The surface covered by this antibody Fv was mostly a short helical stretch of a CAP domain-containing protein from Anaerolineae. It was a largely polar patch, rich in asparagine and serine, with glycine, leucine and arginine among them.

The target sequence: MKEDLLILSNWNNTFWKLAASIALALSFFLLHWSWLPITSSLVVQASPALPLSAATLRVSSVVTVYLPLVIKTSSPEEELRLLINAERVSRGLAPLAFDMLLAQAAEAHSQDMIDRDFFDHINPDGLDPGDRLDDVGYVWSNFGETLGAGYTTPEAMLNGWLNSSGHRNILLSSNFTEIGLGYVIGGDYGYYWTAVFATP

The starting Fv: VH: EVQLVESGGGLVQPGGSLRLSCAASGYTFTDYDINWVRQAPGKGLEWVGWIDPRYGLTTYAADFKRRFTFSLDTSKSTAYLQMNSLRAEDTAVYYCAKDSGGYWDSESGLDVWGQGTLVTVSS VL: DIQMTQSPSSLSASVGDRVTITCSASQDSFKYLNWYQQKPGKAPKVLIYFADKLESGVPSRFSGSGSGTDFTLTISSLQPEDFATYYCQQKYGGLSTFGQGTKVEIK

The two are predicted to dock like this:
Amino acid sequence: MKEDLLILSNWNNTFWKLAASIALALSFFLLHWSWLPITSSLVVQASPALPLSAATLRVSSVVTVYLPLVIKTSSPEEELRLLINAERVSRGLAPLAFDMLLAQAAEAHSQDMIDRDFFDHINPDGLDPGDRLDDVGYVWSNFGETLGAGYTTPEAMLNGWLNSSGHRNILLSSNFTEIGLGYVIGGDYGYYWTAVFATP
Amino acid sequence: EVQLVESGGGLVQPGGSLRLSCAASGYTFTDYDINWVRQAPGKGLEWVGWIDPRYGLTTYAADFKRRFTFSLDTSKSTAYLQMNSLRAEDTAVYYCAKDSGGYWDSESGLDVWGQGTLVTVSS
Amino acid sequence: DIQMTQSPSSLSASVGDRVTITCSASQDSFKYLNWYQQKPGKAPKVLIYFADKLESGVPSRFSGSGSGTDFTLTISSLQPEDFATYYCQQKYGGLSTFGQGTKVEIK
């Protein structure tokens, strides 16, 4: 079980509104807890960029049905997006649109946290969420990220984020228009979630 | 010493209004949420809602959304509960309580409570 | 709406007894459940948070367990100062709900 309250992203950067650059610093840790689920979040604001919202949609399902069939085919990622958007709409906020590039970055980060055994917004190569968005070709003006590990269902993950003021404020921010999610089973915590929020 | 002090309770007629105050000291006010909890005489605890003192995001229990409003004065490290259209069943001791979790920590409870302030709604 | 059912509503026990109080929730809150003690005329005091974490300064005879919808507070050896009312509190979706309370009385 990994203690993570001490691996804090740059909290001090969240109170400003005019940030034009990205900077992150490692946090310090305290050792003496065993715990399973952990959460982390990061918000970075950058200079305006040209909006580019090109998304590649892959469609691969073919179903032939003799009778009326109700198909419930919802990935954990899509279920969580719907739950997040339900919370946003209940508060008068616009729902977040799915974006494939954000989802690719999010899934890759969840897998990387499993593969290299870490839980952090900054990967072992020193790359932050903005760097990972750049790598997948997403042009952003704003982004945020929330992480979770050890939450077995979309409802549990949302509950964990909403019960923390910081994560809740990211989920409910009007600064983002798009979302991508990555859920991967594996690693020390068993279940890993990355949500990447952005505006082109 | 971390401390919360409620004030503003008293006797009010049905349909009236009252504003409660919760003055915080001994910690960084904007780092921790403030919850409001009430307890009618001889009854259990009832959660009213919470406010995020950094960004002002509020969440209310359903029964209170329309009549109760949270607000802040961060320069005074003080949270407020505005109660309108009061009814006899709003008679209770009202507590404010600090969440022990930091802004990013959800694994927390209400670790510091005020002494409570009594609101009596009676004709 | 979330419903919390606390059992029993009251109990009588002697000093030294093992006491168990349960909470059941209508919604799966994972481990987001806290336990509080309240003595007459006093504000509540947190004992256990996140299902099983002991608050600083709380005696180790108190312990919590459970996840999902069913949770337990245990007092391993009841002391005279433990006669009080106990409440659970679930955190779900940024909302909180208290159980109805369990009054622990001297036998």

All structures here were computed, and every statement about binding reflects a calculation rather than an experiment. Residues are numbered sequentially along each chain, not by an antibody convention. Each mutant was made from the best design so far, called the template.

Heavy-chain p.Tyr103Gln changed a CDR-H3 tyrosine that lay against target Ser165 and Gly166 and hydrogen-bonded to Asn169, while its backbone bonded to Ser164, Ser165 and Gly166. Predicted affinity rose, and the mutant became the template. Glutamine kept the backbone bonds but gave up Asn169. Nearby hydrogen bonds were reshuffled, heavy-chain Asp52 gained a salt bridge to target Arg168, and the backbone of heavy-chain Thr58 reached target Arg91. Removing the ring may have let CDR-H2 settle against these arginines.

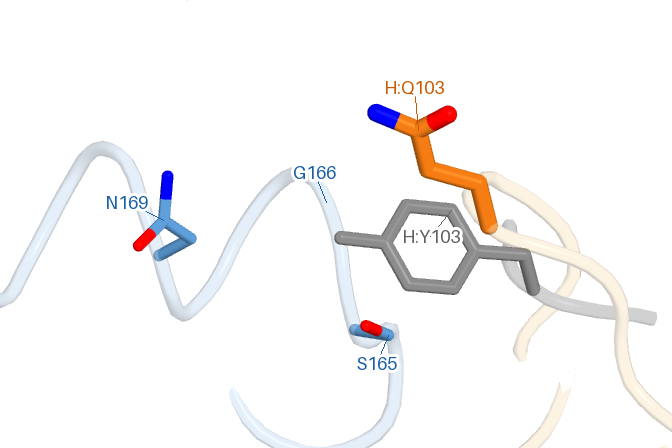
Heavy-chain p.Tyr103Gln, with the old side chain in gray, the new one in orange, and target Ser165, Gly166 and Asn169 in blue. These views use one predicted model apiece and draw its polar contacts as dashes; the discussion ignores those that don't recur across predictions.

Light-chain p.Gly94Glu put a charged side chain on a CDR-L3 residue whose backbone hydrogen-bonded to target Asn163. Predicted affinity fell sharply, and the edit was discarded. The complex could no longer be modelled reliably. Glycine fits tight spaces and unusual backbone angles, and the loop may have needed either property.

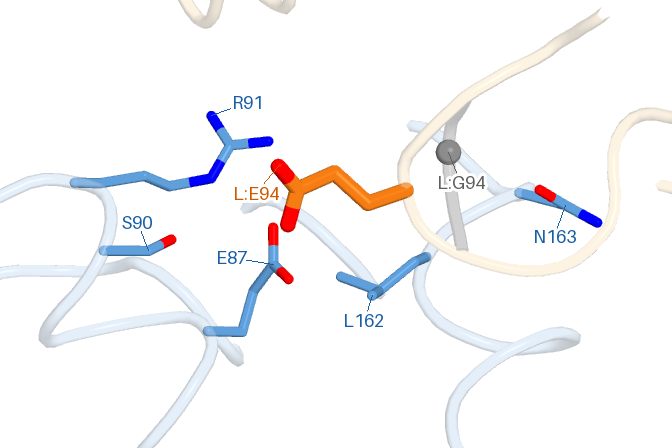
Light-chain p.Gly94Glu, overlaid on the template's pose near target Glu87, Arg91, Leu162 and Asn163.

Next door, light-chain p.Gly93Asn replaced a glycine with a backbone hydrogen bond to target Asn159. This mutant was a better predicted binder and took over as the template. Asparagine preserved that bond, added one to the backbone of Asn159, and rested against target Leu158 and Leu162. There was apparently room here for a small amide that could both cover the helix and bond to it.

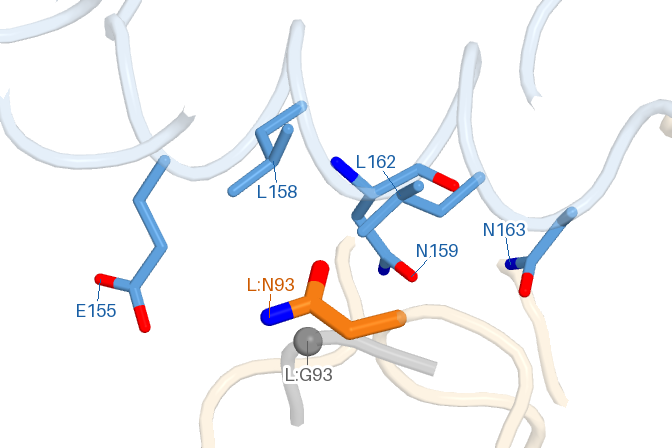
Light-chain p.Gly93Asn beside target Leu158, Asn159 and Leu162.

Light-chain p.Phe50Trp enlarged a CDR-L2 aromatic residue that had no consistent contact with the target. Predicted affinity was about the same, so the template stood. Tryptophan found no lasting partner either, although the pose moved and light-chain Ser29 lost a backbone bond to target Asn159. The extra ring surface probably had little to cover.

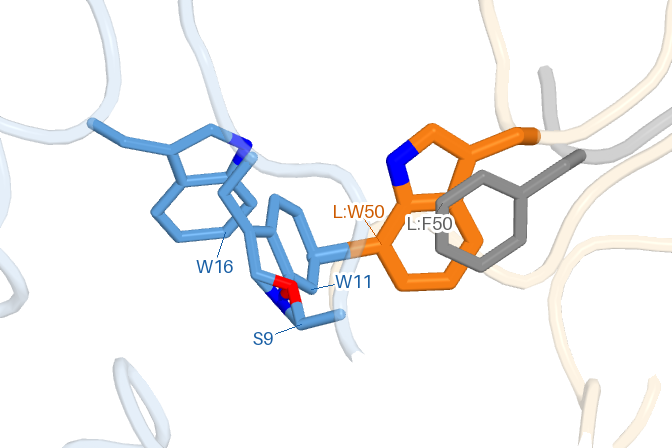
Light-chain p.Phe50Trp with target Ser9, Trp11 and Trp16.

Heavy-chain p.Glu107Ser / light-chain p.Lys31Glu removed a charge in CDR-H3 and reversed one in CDR-L1, at positions that did not steadily touch the target. Predicted affinity was lower, and neither edit was kept. The new residues also stayed out of steady contact, but the Fv shifted. Despite some gains elsewhere, heavy-chain Asp52 lost its links to target Ser165 and Arg168. The cost seemed indirect and could not be assigned to either edit.

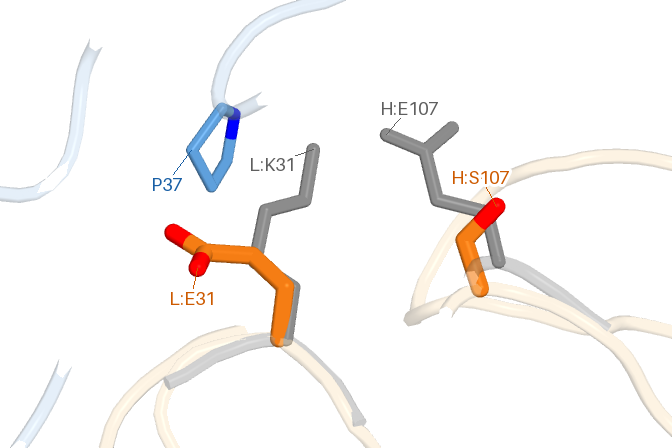
Heavy-chain p.Glu107Ser / light-chain p.Lys31Glu near target Pro37, with the template overlaid on the new pose.

In CDR-H2, heavy-chain p.Asp52Lys / p.Thr59Asp replaced the aspartate that bonded to target Ser165 and Arg168, along with a threonine that hydrogen-bonded to target Arg91. The result was a far poorer predicted binder and was set aside. No dependable pose emerged. Turning the partner of Arg168 into a positive charge was the likeliest cause, though the threonine edit was never tested alone.

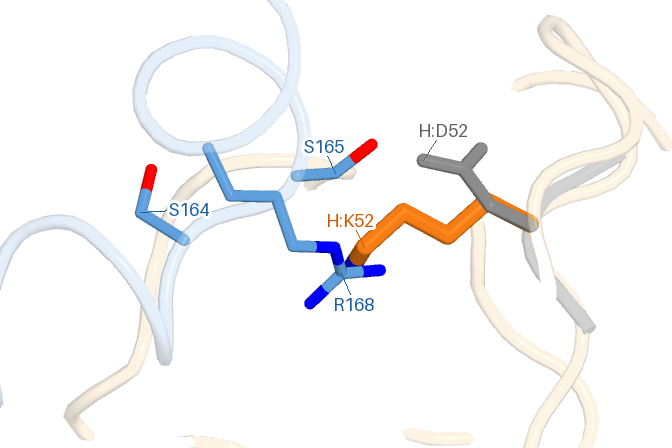
Heavy-chain p.Asp52Lys, overlaid on the template's pose beside target Ser164, Ser165 and Arg168.

Heavy-chain p.Asp33Leu / light-chain p.Phe30Trp altered a CDR-H1 aspartate that also formed a salt bridge with target Arg168, and a CDR-L1 phenylalanine that leaned on target Tyr151. Predicted affinity fell steeply, leaving the template in place. The Fv could not be placed with confidence. Leucine cannot pair with a charge, which could explain the loss, but the larger tryptophan may also have fitted badly.

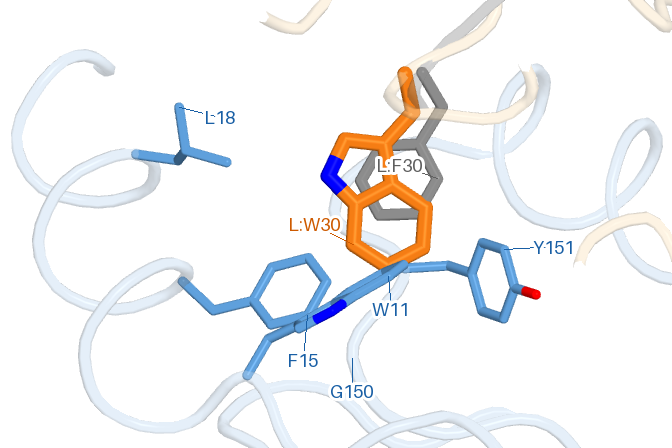
Light-chain p.Phe30Trp, overlaid on the template's pose near target Trp11, Phe15 and Tyr151.

Heavy-chain p.Asp105Ser / light-chain p.Tyr32Trp changed an aspartate that only grazed target Asn163 and Ser164, and a tyrosine that hydrogen-bonded to target Tyr151 while lying across Asn159, Gly160 and Asn163. Predicted affinity was much lower, and the pair was dropped. Serine remained peripheral. Tryptophan still touched Tyr151, Asn159 and Gly160, but the hydrogen bond and the Asn163 contact were gone, and some heavy-chain contacts with target Ser164 to Gly166 disappeared too. Losing the well-connected tyrosine plausibly mattered more, although the pairing left that unproven.

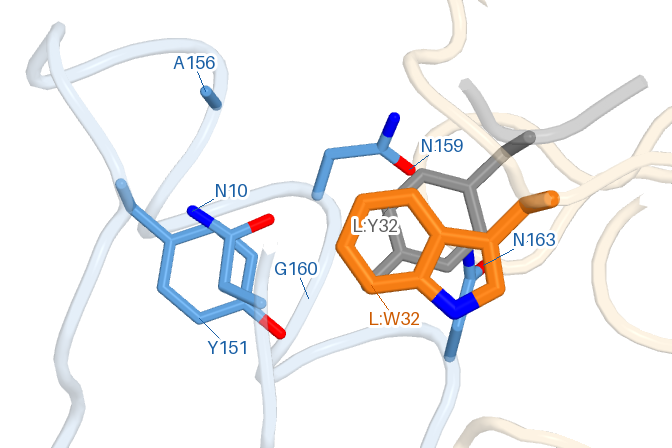
Light-chain p.Tyr32Trp among target Tyr151, Asn159, Gly160 and Asn163.

Heavy-chain p.Tyr55Leu / light-chain p.Gln27Lys replaced a CDR-H2 tyrosine that covered target Ser165, Gly166 and Asn169, plus a glutamine with no stable target partner. Predicted affinity hardly moved, and the template was retained. Leucine touched only Asn169, and lysine stayed uninvolved. In the shifted pose, heavy-chain Asp52 traded its hydrogen bond to target Ser165 for one to Asn169. Gains and losses may have balanced, suggesting that the ring was dispensable.

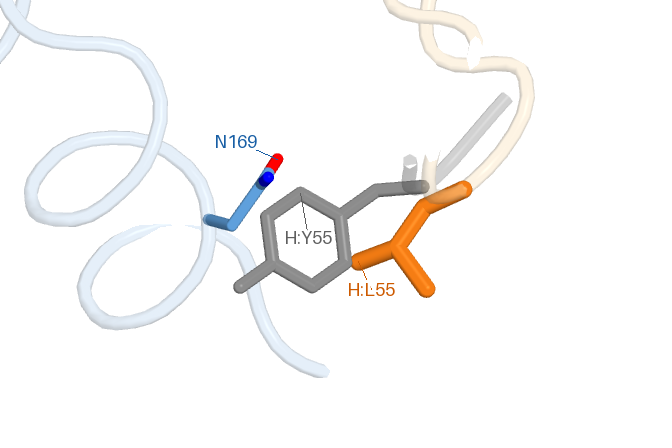
Heavy-chain p.Tyr55Leu beside target Asn169, with the template overlaid on the new pose.

Heavy-chain p.Asp33Glu / p.Ser106Arg lengthened both an acid paired with target Arg168 and a CDR-H3 serine nestled against target Asn163 and Ser164. This was a much poorer predicted binder and went no further. Glutamate kept the salt bridge, and arginine made new hydrogen bonds to target Tyr151 and the Gly160 backbone. However, the pose moved, costing light-chain Ser29 its backbone bond to target Asn159 and light-chain Asn93 its contact with target Leu158. Either longer side chain may have displaced the Fv, but the contacts alone did not explain so large a drop.

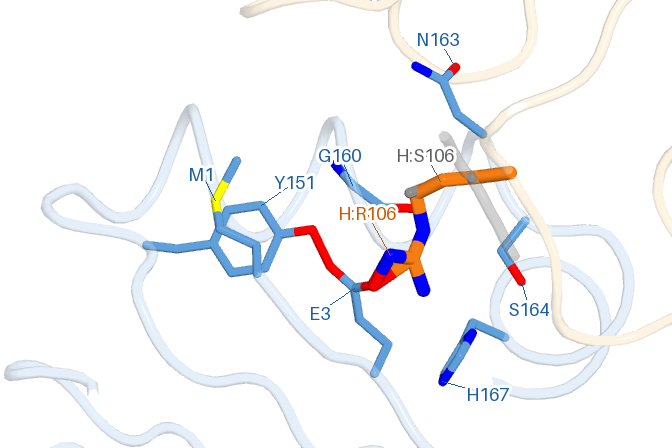
Heavy-chain p.Ser106Arg with target Tyr151, Gly160, Asn163 and Ser164.

Light-chain p.Tyr92Leu exchanged a CDR-L3 tyrosine that, in the template, merely brushed target Asn159 and Asn163. Predicted affinity fell a long way, so tyrosine stayed. The mutant had no trustworthy pose, which such light contacts could not account for. Perhaps the ring supported the loop, whose neighbouring residues bonded to the target through their backbones.

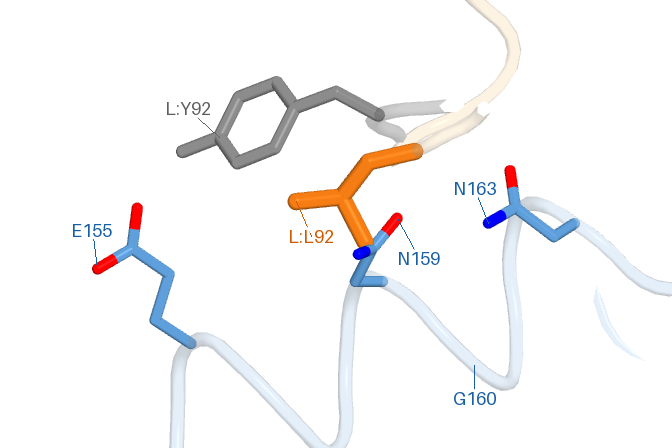
Light-chain p.Tyr92Leu, overlaid on the template's pose near target Glu155, Asn159 and Asn163.

Heavy-chain p.Tyr55Thr / light-chain p.Phe30Asp put small polar residues in place of the tyrosine over target Ser165, Gly166 and Asn169 and the phenylalanine against target Tyr151. Predicted affinity was higher, and both edits entered the template. Threonine scarcely reached Asn169, while aspartate touched target Met1. Heavy-chain Asp52 switched its hydrogen bond from target Ser165 to Asn169. At target Asn159, light-chain Tyr92 made firmer contact and light-chain Ser29 bonded through its side chain instead of its backbone, though light-chain Asn93 lost target Leu158. Shedding bulk may have let the neighbours fit better, but neither edit could be credited alone.

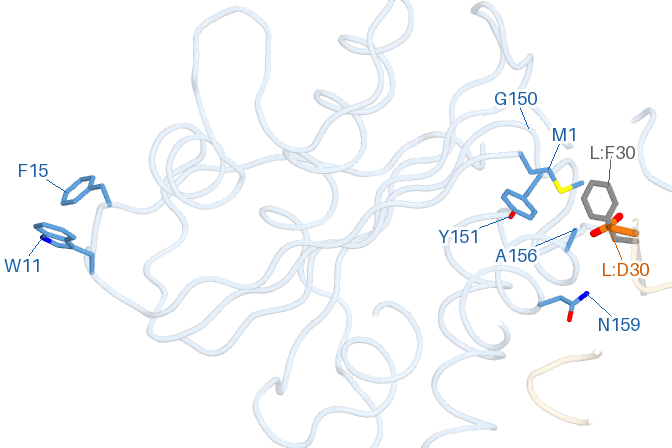
Light-chain p.Phe30Asp with target Met1, Tyr151 and Asn159.

Heavy-chain p.Trp104Met replaced a CDR-H3 tryptophan that rested on target His167. Predicted affinity was essentially unchanged, and the template kept tryptophan. Methionine lay against target Asp4 and Leu5 instead, so the flexible side chain seemed to have found a comparable alternative.

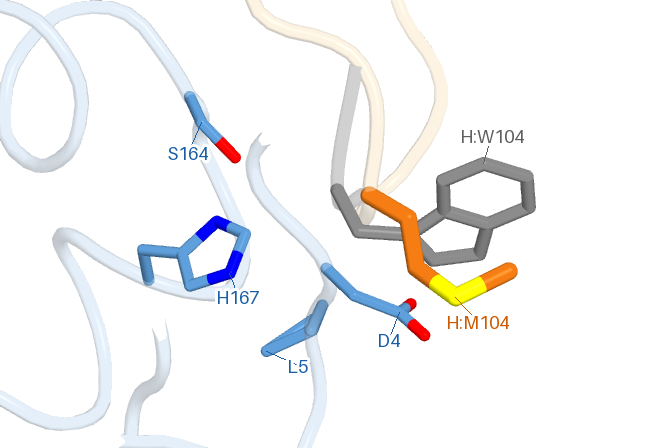
Heavy-chain p.Trp104Met with target Asp4, Leu5, Ser164 and His167.

Heavy-chain p.Asp105Gly removed the side chain of the residue skimming target Asn163 and Ser164. The mutant was a similar predicted binder and was not carried forward. Glycine made the same faint contacts, while target Asn163 gained a backbone bond from light-chain Asn93 and lost its packing with light-chain Lys91. The aspartate appeared to contribute little, which pointed further toward light-chain p.Tyr32Trp as the problem in the earlier pair.

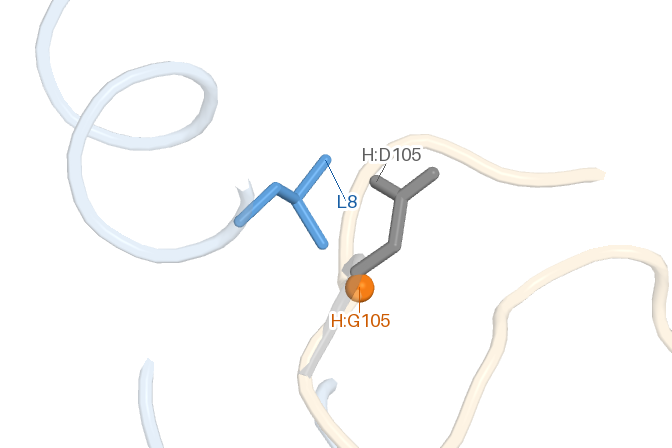
Heavy-chain p.Asp105Gly near target Leu8, with the template overlaid on the new pose.

The best design combined heavy-chain p.Tyr55Thr / p.Tyr103Gln with light-chain p.Phe30Asp / p.Gly93Asn. It was a far better predicted binder than the starting Fv, and its interface was modelled with confidence.

Its sequence: VH: EVQLVESGGGLVQPGGSLRLSCAASGYTFTDYDINWVRQAPGKGLEWVGWIDPRTGLTTYAADFKRRFTFSLDTSKSTAYLQMNSLRAEDTAVYYCAKDSGGQWDSESGLDVWGQGTLVTVSS VL: DIQMTQSPSSLSASVGDRVTITCSASQDSDKYLNWYQQKPGKAPKVLIYFADKLESGVPSRFSGSGSGTDFTLTISSLQPEDFATYYCQQKYNGLSTFGQGTKVEIK

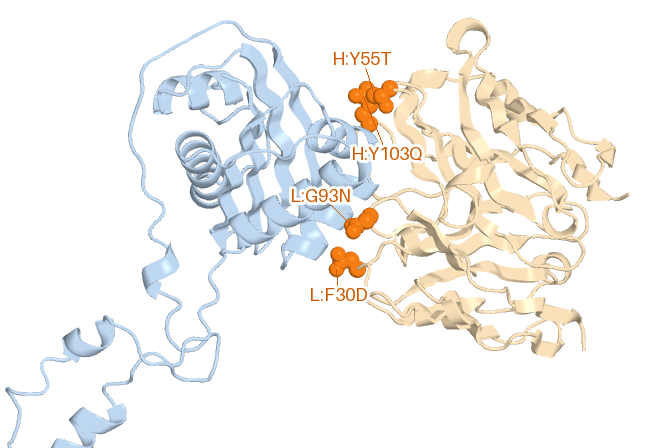
The whole final complex, with the target in pale blue, the Fv in pale orange, and side chains that differ from the start as orange spheres.

Against this target, the predictions favored acids around Arg168 and close hydrogen bonding from Asn159 to Asn169. Heavy-chain Asp33 and Asp52 supplied the acids, with Trp50 and Leu57 of the same chain flanking the arginine, while heavy-chain Thr58 and Thr59 held target Arg91. Heavy-chain position 103 bonded through its backbone to target Ser164 and Gly166, and did better as glutamine than as tyrosine. In the light chain, the favored set was Tyr32 bonding to target Tyr151, and Lys91, Tyr92, Asn93 and Gly94 lining target Asn159 and Asn163. Small polar residues at heavy-chain 55 and light-chain 30 were favored as a pair.

The predictions argued against glutamate at light-chain 94 and leucine at light-chain 92. With less certainty, because the edits came in pairs, they also disfavored removing either acid beside target Arg168, enlarging light-chain Tyr32, or lengthening heavy-chain Asp33 and Ser106 together. Even the paired charge changes at heavy-chain 107 and light-chain 31, outside the steady contacts, lowered predicted affinity. Heavy-chain 104 and 105 and light-chain 50 each tolerated a substitution without benefit. Overall, the modelled interface gained more from well-placed polar groups than from added bulk.